Q: What chemical problem does this site pose for a binder?

A: The target, a YdhG-like domain-containing protein from Micromonospora, presents helices beside a loop. Small hydrophobic patches lie among charged side chains and exposed backbone, so a binder must cover the patches while replacing the hydrogen bonds that polar groups otherwise make with water. All structures and outcomes here are computed predictions, untested by experiment.

Q: The binder is a nanobody, and both chains are numbered sequentially rather than by an antibody scheme.

The target sequence is: MSIDDYLAGLAGPLREIGEKLTPIIAATLPGATGAMWHGHPVWSLGDRPGQRPVCLVKAYGSYVTFGLWRGQEITDPSGRLIPGARAMAAVKLRDVADIDPALFSDWLHAAAHLEEA

The starting nanobody is: DVQLVESGGGLVHPGGSLRLSCAASGRTSSIYIVGWFRQAPGKDREFVAAIAWRSGLAYYADSVQGRFTISRDNDKNSVYLQMNSLKPEDTAVYYCAAIGPRGLFVSPSDYTYWGRGTQVTVSS

Folding the sequences together gives this model.
């Protein structure tokens, strides 16, 4: 299953969110590879899916989660990232208006910069 | 390393305006957010405004919201603070500072690079 196949299988509103997110991720993380890992899209810097993972997209019943593996480690002036397990943080997106391309690009760029250190 | 140089400070009457500039040079790829802080005599440095280096998204302390505007010049590695409706309590040394992708952007202790400061005096 490809990421495109995963998105095509989502209910219309959730599909729109995923289709808006994936170009933002690809443009911000040109060195990362997007692949299906554990049943949802993951972008990773390592040689295999899930090796040095940076971010994920995962659809649920009424929202899409956009998550960052090191999201608790980045500077987030918006306060929208919600801490999860270990160093992870994520935002729940219920329609395309919840996507802020500039903010999300800043988050992704910060996450990538942490891996360069 | 990153060098930051502030300019544009001065003496102004209450209600007046000033525009501060902060020119960044050196290894600017390590900058995530540029912030302005200020320090009045006998007080701690306090957060004024910040701008995300890449996106231009801006953030303000409550005390300056609506009066100050932070902006960035895409071509000049420079950040500006437009200060309108100035009050005597805005009198301080204003510092430009830069923080990397970690830390709390309102906390002076998390900023790695600092300019020397520029004096702003608001007086009758």
């Amino acid at each position: 299953m490809s990421i495109d196949d995963y998105l095509a299988g989502l209910a219309g509103p959730l599909r729109e969110i995923g289709e808006k997110l994936t170009p933002i991720i690809a443009a911000t993380l040109p060195g990362a590879t997007g692949a299906m890992w554990h049943g949802h899209p993951v972008w990773s810097l390592g040689d295999r899916p899930g090796q040095r993972p940076v971010c994920l997209v995962k659809a649920y019943g009424s929202y899409v989660t956009f998550g960052l593996w090191r999201g608790q480690e980045i500077t987030d002036p918006s306060g929208r990232l919600i801490p999860g397990a270990r160093a992870m943080a994520a935002v729940k997106l219920r329609d395309v208006a919840d996507i802020d391309p500039a903010l999300f690009s800043d988050w992704l760029h910060a996450a990538a910069h942490l891996e360069e250190a | 390393d990153v060098q930051l140089v502030e300019s544009g400070g001065g003496l102004v009457h209450p209600g007046g305006s000033l525009r501060l500039s902060c020119a960044a040079s050196g290894r600017t790829s390590s900058i995530y957010i540029v912030g302005w802080f200020r320090q009045a005599p006998g007080k701690d440095r306090e957060f004024v405004a910040a701008i995300a280096w890449r996106s231009g998204l801006a953030y303000y302390a409550d005390s300056v919201q609506g009066r100050f505007t932070i902006s960035r010049d895409n071509d000049k590695n420079s950040v500006y603070l437009q200060m309108n409706s100035l009050k005597p309590e805005d009198t301080a040394v204003y510092y430009c500072a830069a923080i990397g992708p970690r830390g709390l952007f309102v906390s002076p202790s998390d900023y790695t690079y600092w300019g020397r400061g520029t004096q702003v005096t608001v007086s009758s």

The first candidate makes the binder substitutions S30D and A52T. What happens?

A: S30 in CDR1 has no lasting target contact, and A52 in CDR2 only grazes target D106. The candidate is predicted to bind better and becomes the parent sequence, the best so far. T52 rests against D106 and hydrogen-bonds to it, while binder S55 gains a bond to the backbone of target A102. D30 stays free, so the new hydroxyl is the likelier cause, though neither substitution is isolated.

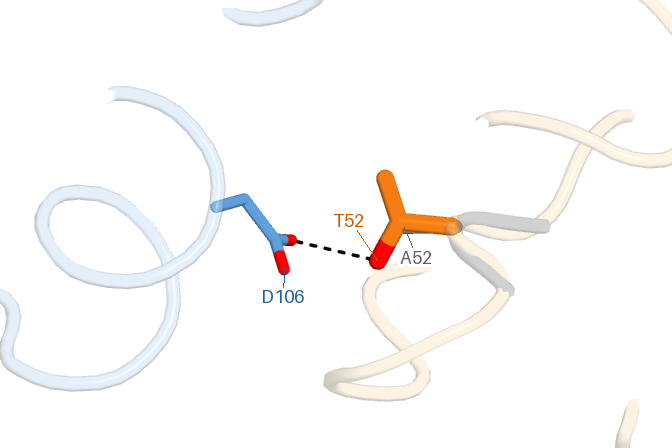
A52T beside target D106, with the old side chain gray, the new one orange and target residues blue. Dashes in these pictures mark polar contacts in a single prediction; a bond that most other predictions lack is treated as absent in the text.

Q: What does S55T do?

A: S55 in CDR2 touches target A102 and hydrogen-bonds to its backbone and to target D106. Threonine ranks higher and is carried forward. It gives up the A102 bond but keeps the D106 bond and lies against both residues, while binder R54 gains a bond to target S105. The added methyl probably makes a snugger fit.

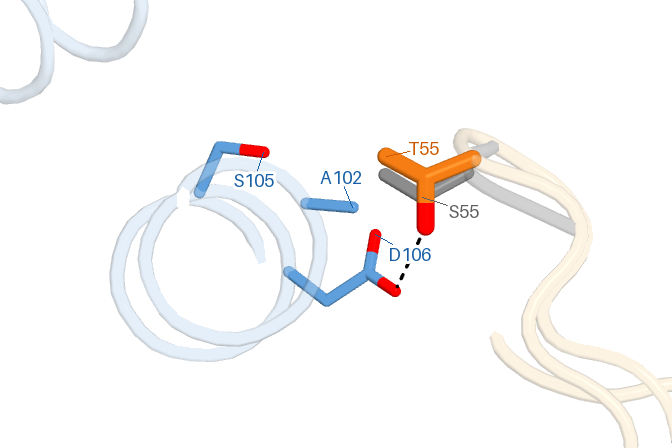
S55T with target A102, S105 and D106.

Q: And L57V with G103A?

A: L57 in CDR2 covers target A102 and L103, and the backbone of G103 in CDR3 hydrogen-bonds to target T75. This pair ranks far lower, with no reliable placement on the target. Valine may fall short of the patch, or alanine may crowd the CDR3 turn.

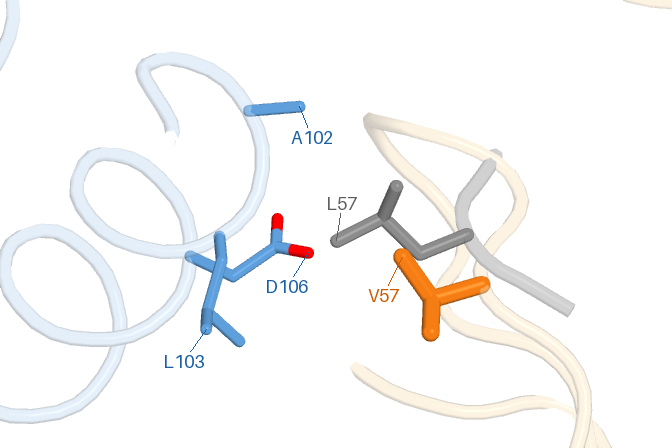
L57V with target A102, L103 and D106.

Q: How do R54Q and P101Q fare together?

A: R54 in CDR2 bonds to target S105, forms a salt bridge with D106 and leans on H109. P101 in CDR3 bonds through its backbone to target T75 and nestles against A110, H113 and L114. Predicted binding is worse. Q54 retains only the H109 contact, and Q101 gains a hydrogen bond to H113 but leaves A110. Either loss could outweigh the new bond.

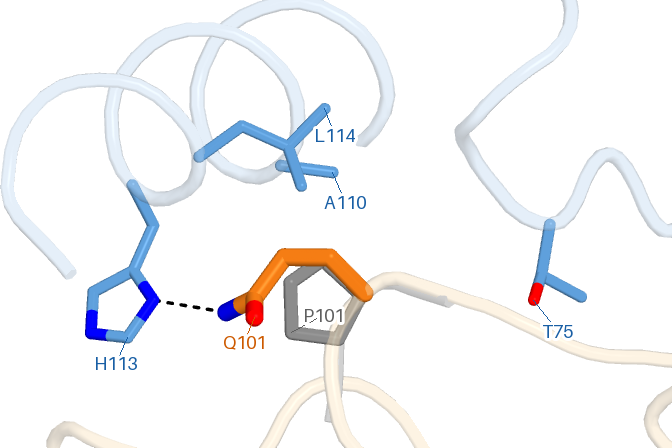
P101Q with target T75, A110, H113 and L114.

Q: What about I33F?

A: I33 in CDR1 sits against target P77. The candidate ranks lower, so isoleucine stays. F33 reaches both T75 and P77, while binder R54 loses its bond to target S105. The larger ring may disturb its neighbors, but the contacts give no clear explanation.

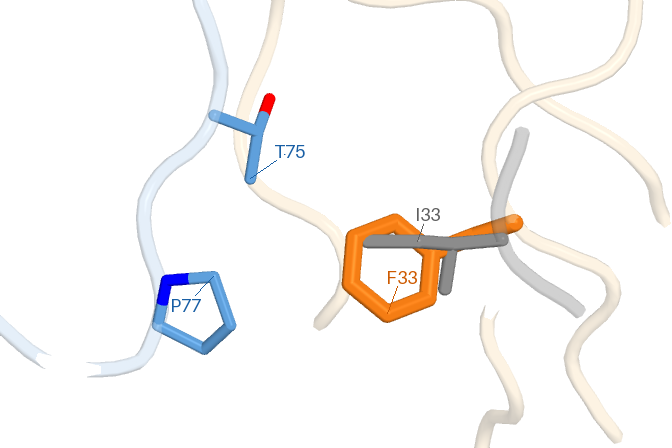
I33F with target T75 and P77.

Q: And P101R alone?

A: P101 joins backbone bonding to target T75 with contact along the target helix. Arginine is predicted to bind far worse. It keeps a backbone bond to T75 but abandons A110, H113 and L114, and binder R102 loses its salt bridge to target E73 and its contact with L114. Proline's compact, rigid ring probably both fills this spot and positions the next residue.

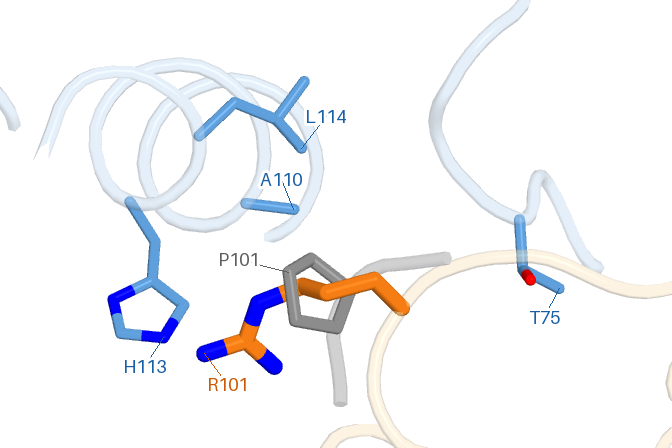
P101R with target T75, A110, H113 and L114.

Q: What follows from R54E and G103E?

A: R54 contacts target S105, D106 and H109, and G103 bonds to target T75. The result ranks far lower, and its docking is uncertain. E54 would put negative charge near D106, and E103 would add bulk where the backbone approaches T75; either might be responsible.

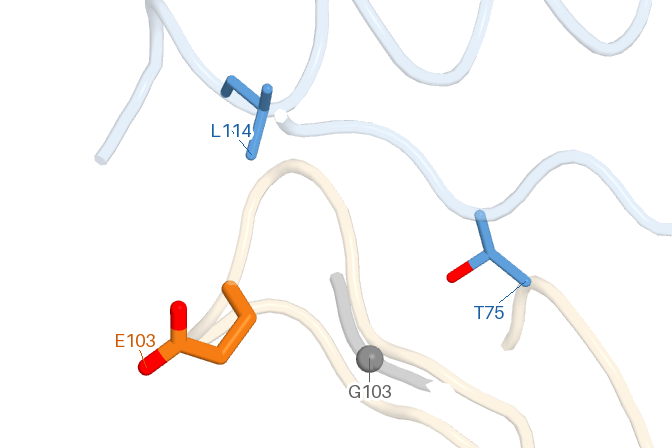
G103E, laid onto the earlier design's pose, with target T75 and L114.

Q: What does G103H do by itself?

A: Again, the glycine's contact is its backbone bond to target T75. Predicted binding is far worse, and no dependable complex emerges. This substitution stands alone, suggesting that the turn needs glycine's small size or backbone freedom, which also fits the alanine and glutamate candidates.

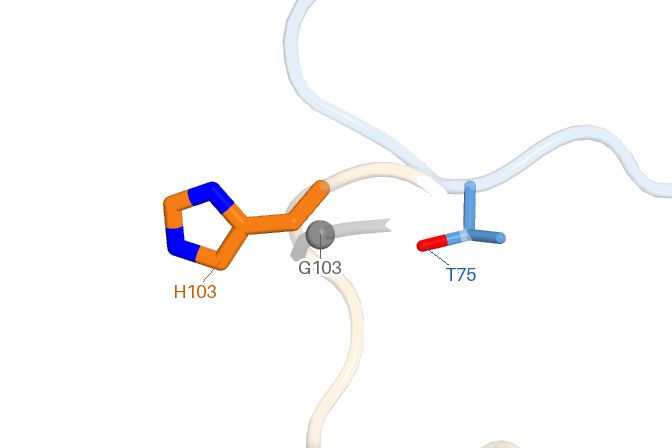
G103H with target T75.

Q: How about T55S with L57S?

A: T55 lies against target A102 and D106 and bonds to the latter, while L57 covers A102 and L103. Together the serines rank far lower. S55 still bonds to D106, but S57 holds no stable contact, and binder T52 no longer rests against D106. Removing hydrophobic bulk probably loosens CDR2.

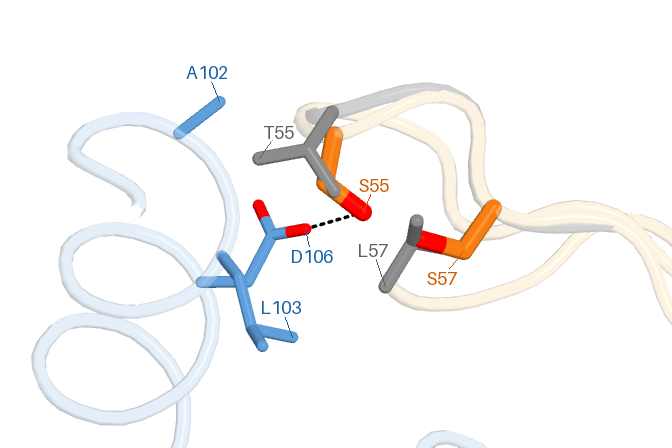
T55S and L57S, with the old binder laid onto the new pose, beside target A102, L103 and D106.

Q: What happens with S29T and F105E?

A: S29 in CDR1 brushes target H113, and F105 in CDR3 lies over target T75 and P77. This candidate is predicted to bind far worse and has no trustworthy position on the target. Placing a charge against the nonpolar proline ring is the likelier cost, although S29T may contribute.

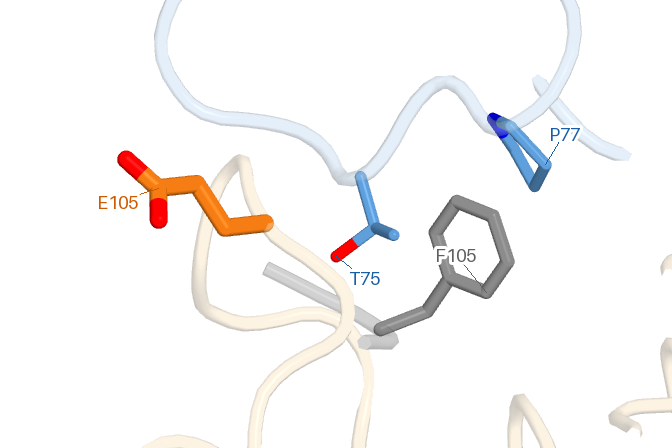
F105E, laid onto the earlier design's pose, with target T75 and P77.

Q: And I99K with F105L?

A: I99 in CDR3 makes no persistent target contact, while F105 covers target T75 and P77. The pair ranks higher and enters the parent sequence. K99 hydrogen-bonds to T75, and L105 keeps the P77 contact. Lysine plausibly supplies a polar partner while leucine preserves hydrophobic cover, but their shares cannot be separated.

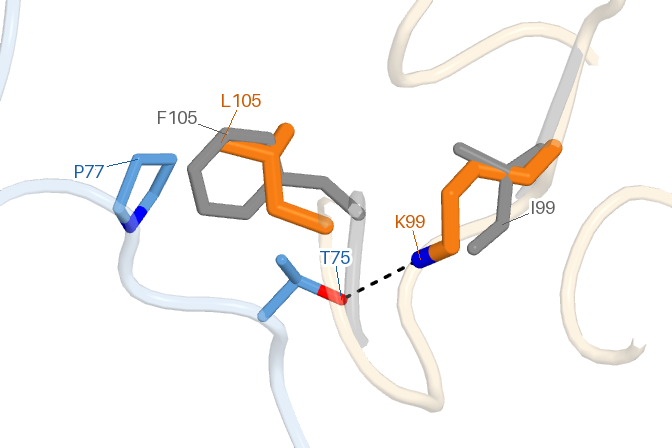
F105L and I99K with target T75 and P77.

Q: What does R54S change?

A: In this parent sequence, R54 touches only target H109. The ranking is about the same, and arginine stays. S54 keeps that contact and hydrogen-bonds to target D106, while binder Y32 gains a bond to the D106 backbone. Arginine's length and charge seem dispensable here.

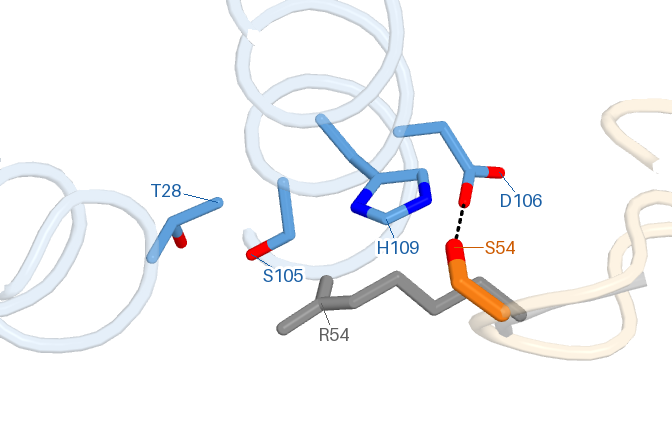
R54S with target T28, S105, D106 and H109.

Q: How do T55S and L105Y compare with the parent sequence?

A: T55 fits against target A102 and D106, and L105 against target P77. They are predicted to bind worse. S55 adds backbone hydrogen bonds but loses the close fit against D106, and Y105 touches T75 and P77. The missing methyl matches the earlier preference for threonine, though tyrosine's bulk or hydroxyl could also cost something.

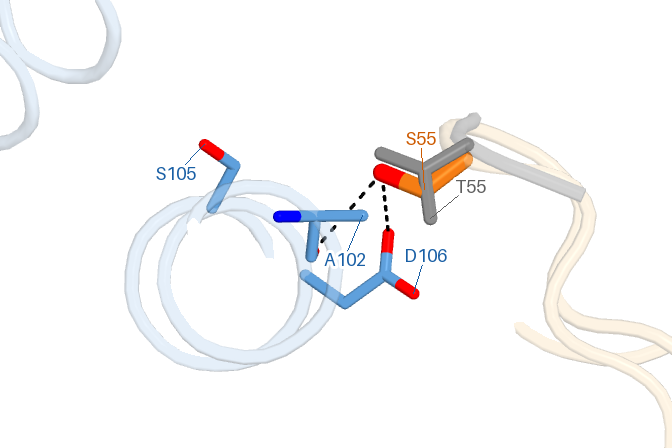
T55S with target A102, S105 and D106.

Q: What about Y32D and T55E?

A: Y32 in CDR1 bonds to the backbone of target T75 and lies against T75, D106 and A110; T55 also meets D106. The candidate ranks far lower, with no credible binding arrangement. Both substitutions bring negative charge toward D106, so repulsion is a likely cause, along with the loss of the aromatic ring.

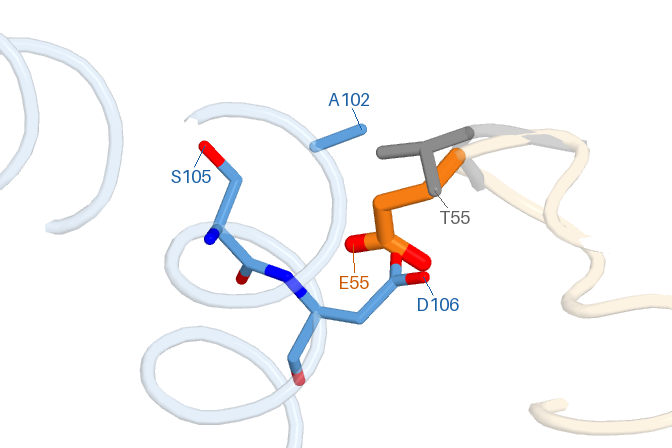
T55E, laid onto the earlier design's pose, with target A102, S105 and D106.

Q: What does I33F do in the current parent sequence?

A: I33 now touches target T75 rather than P77. This time phenylalanine is predicted to bind better, and it is kept. F33 spans T75 and P77, and binder L105 regains contact with T75. Binder Y32 reaches target I74 and moves its hydrogen bond from the backbone of T75 to that of D106. The same substitution ranked lower before I99K and F105L, so the smaller L105 may leave room for the ring.

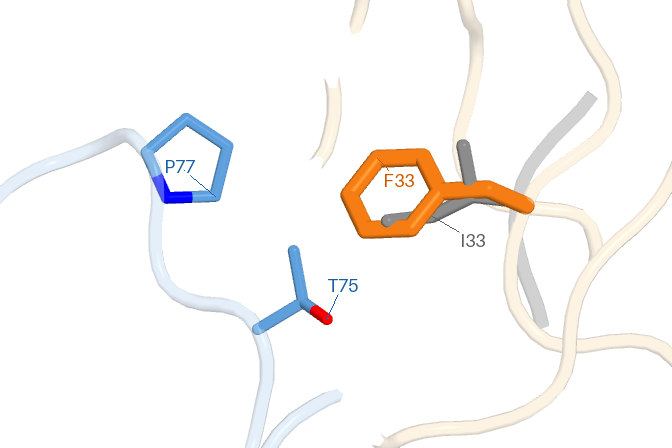
I33F with target T75 and P77.

Q: And F33L with Y59F?

A: F33 spans target T75 and P77, and Y59 in CDR2 rests on P77. This combination ranks lower. F59 keeps its contact, but L33 reaches only T75, binder L105 leaves T75, and Y32's bond returns to the T75 backbone. Reduced cover of the loop may explain it, though the missing tyrosine hydroxyl could matter too.

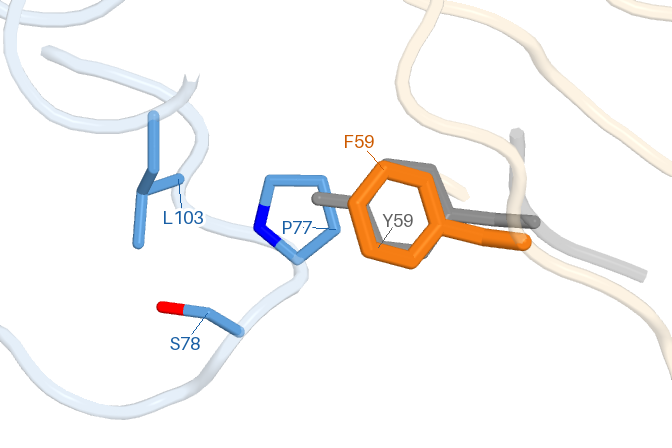
Y59F with target P77, S78 and L103.

Q: What does R102K do?

A: R102 in CDR3 forms a salt bridge with target E73, bonds through its backbone to T75, touches L114 and sits near the like-charged R70. Predicted binding is essentially unchanged, so arginine remains. Lysine reproduces these contacts, suggesting that either long, positive side chain serves.

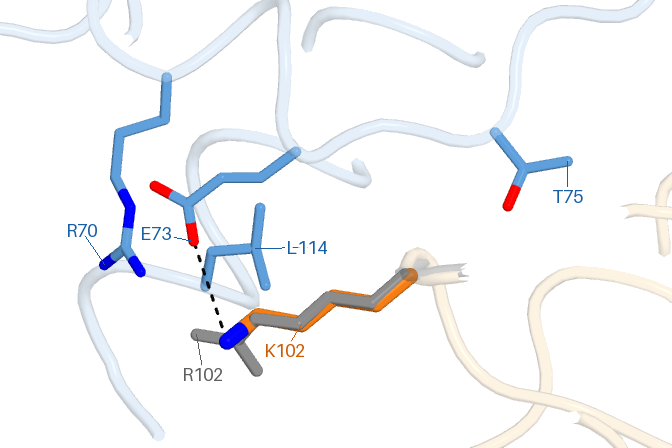
R102K with target R70, E73, T75 and L114.

Q: Which design is best overall?

A: The parent sequence carrying S30D, I33F, A52T, S55T, I99K and F105L. It ranks far higher than the start, and its interface is predicted with confidence.

Its sequence is: DVQLVESGGGLVHPGGSLRLSCAASGRTSDIYFVGWFRQAPGKDREFVAAITWRTGLAYYADSVQGRFTISRDNDKNSVYLQMNSLKPEDTAVYYCAAKGPRGLLVSPSDYTYWGRGTQVTVSS

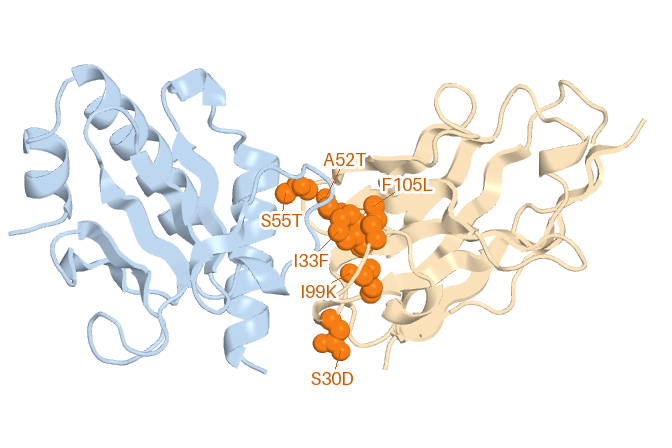
The whole final complex, with the target pale blue, the binder pale orange and side chains that differ from the start as orange spheres.

Q: What does this target want from a binder?

A: On the helical face, the predictions favor threonines at binder positions 52 and 55, offering hydroxyls and a close fit to target D106. Binder Y32 lies between the target's loop and helix, and binder L57 covers target A102 and L103. Position 54 accepts arginine or serine.

Along the target loop, they favor hydrophobic cover of T75 and P77 from binder F33, Y59 and L105, with the ring at 33 helping only in the presence of K99 and L105. Binder K99 and the CDR3 backbone supply hydrogen bonds to T75, supported by compact P101 and G103, while a positive side chain at binder 102 pairs with target E73.

The predictions argue against replacing that proline or glycine. Less certainly, because those substitutions come in pairs, they also disfavor shortening L57 and placing acidic side chains near target D106 or P77.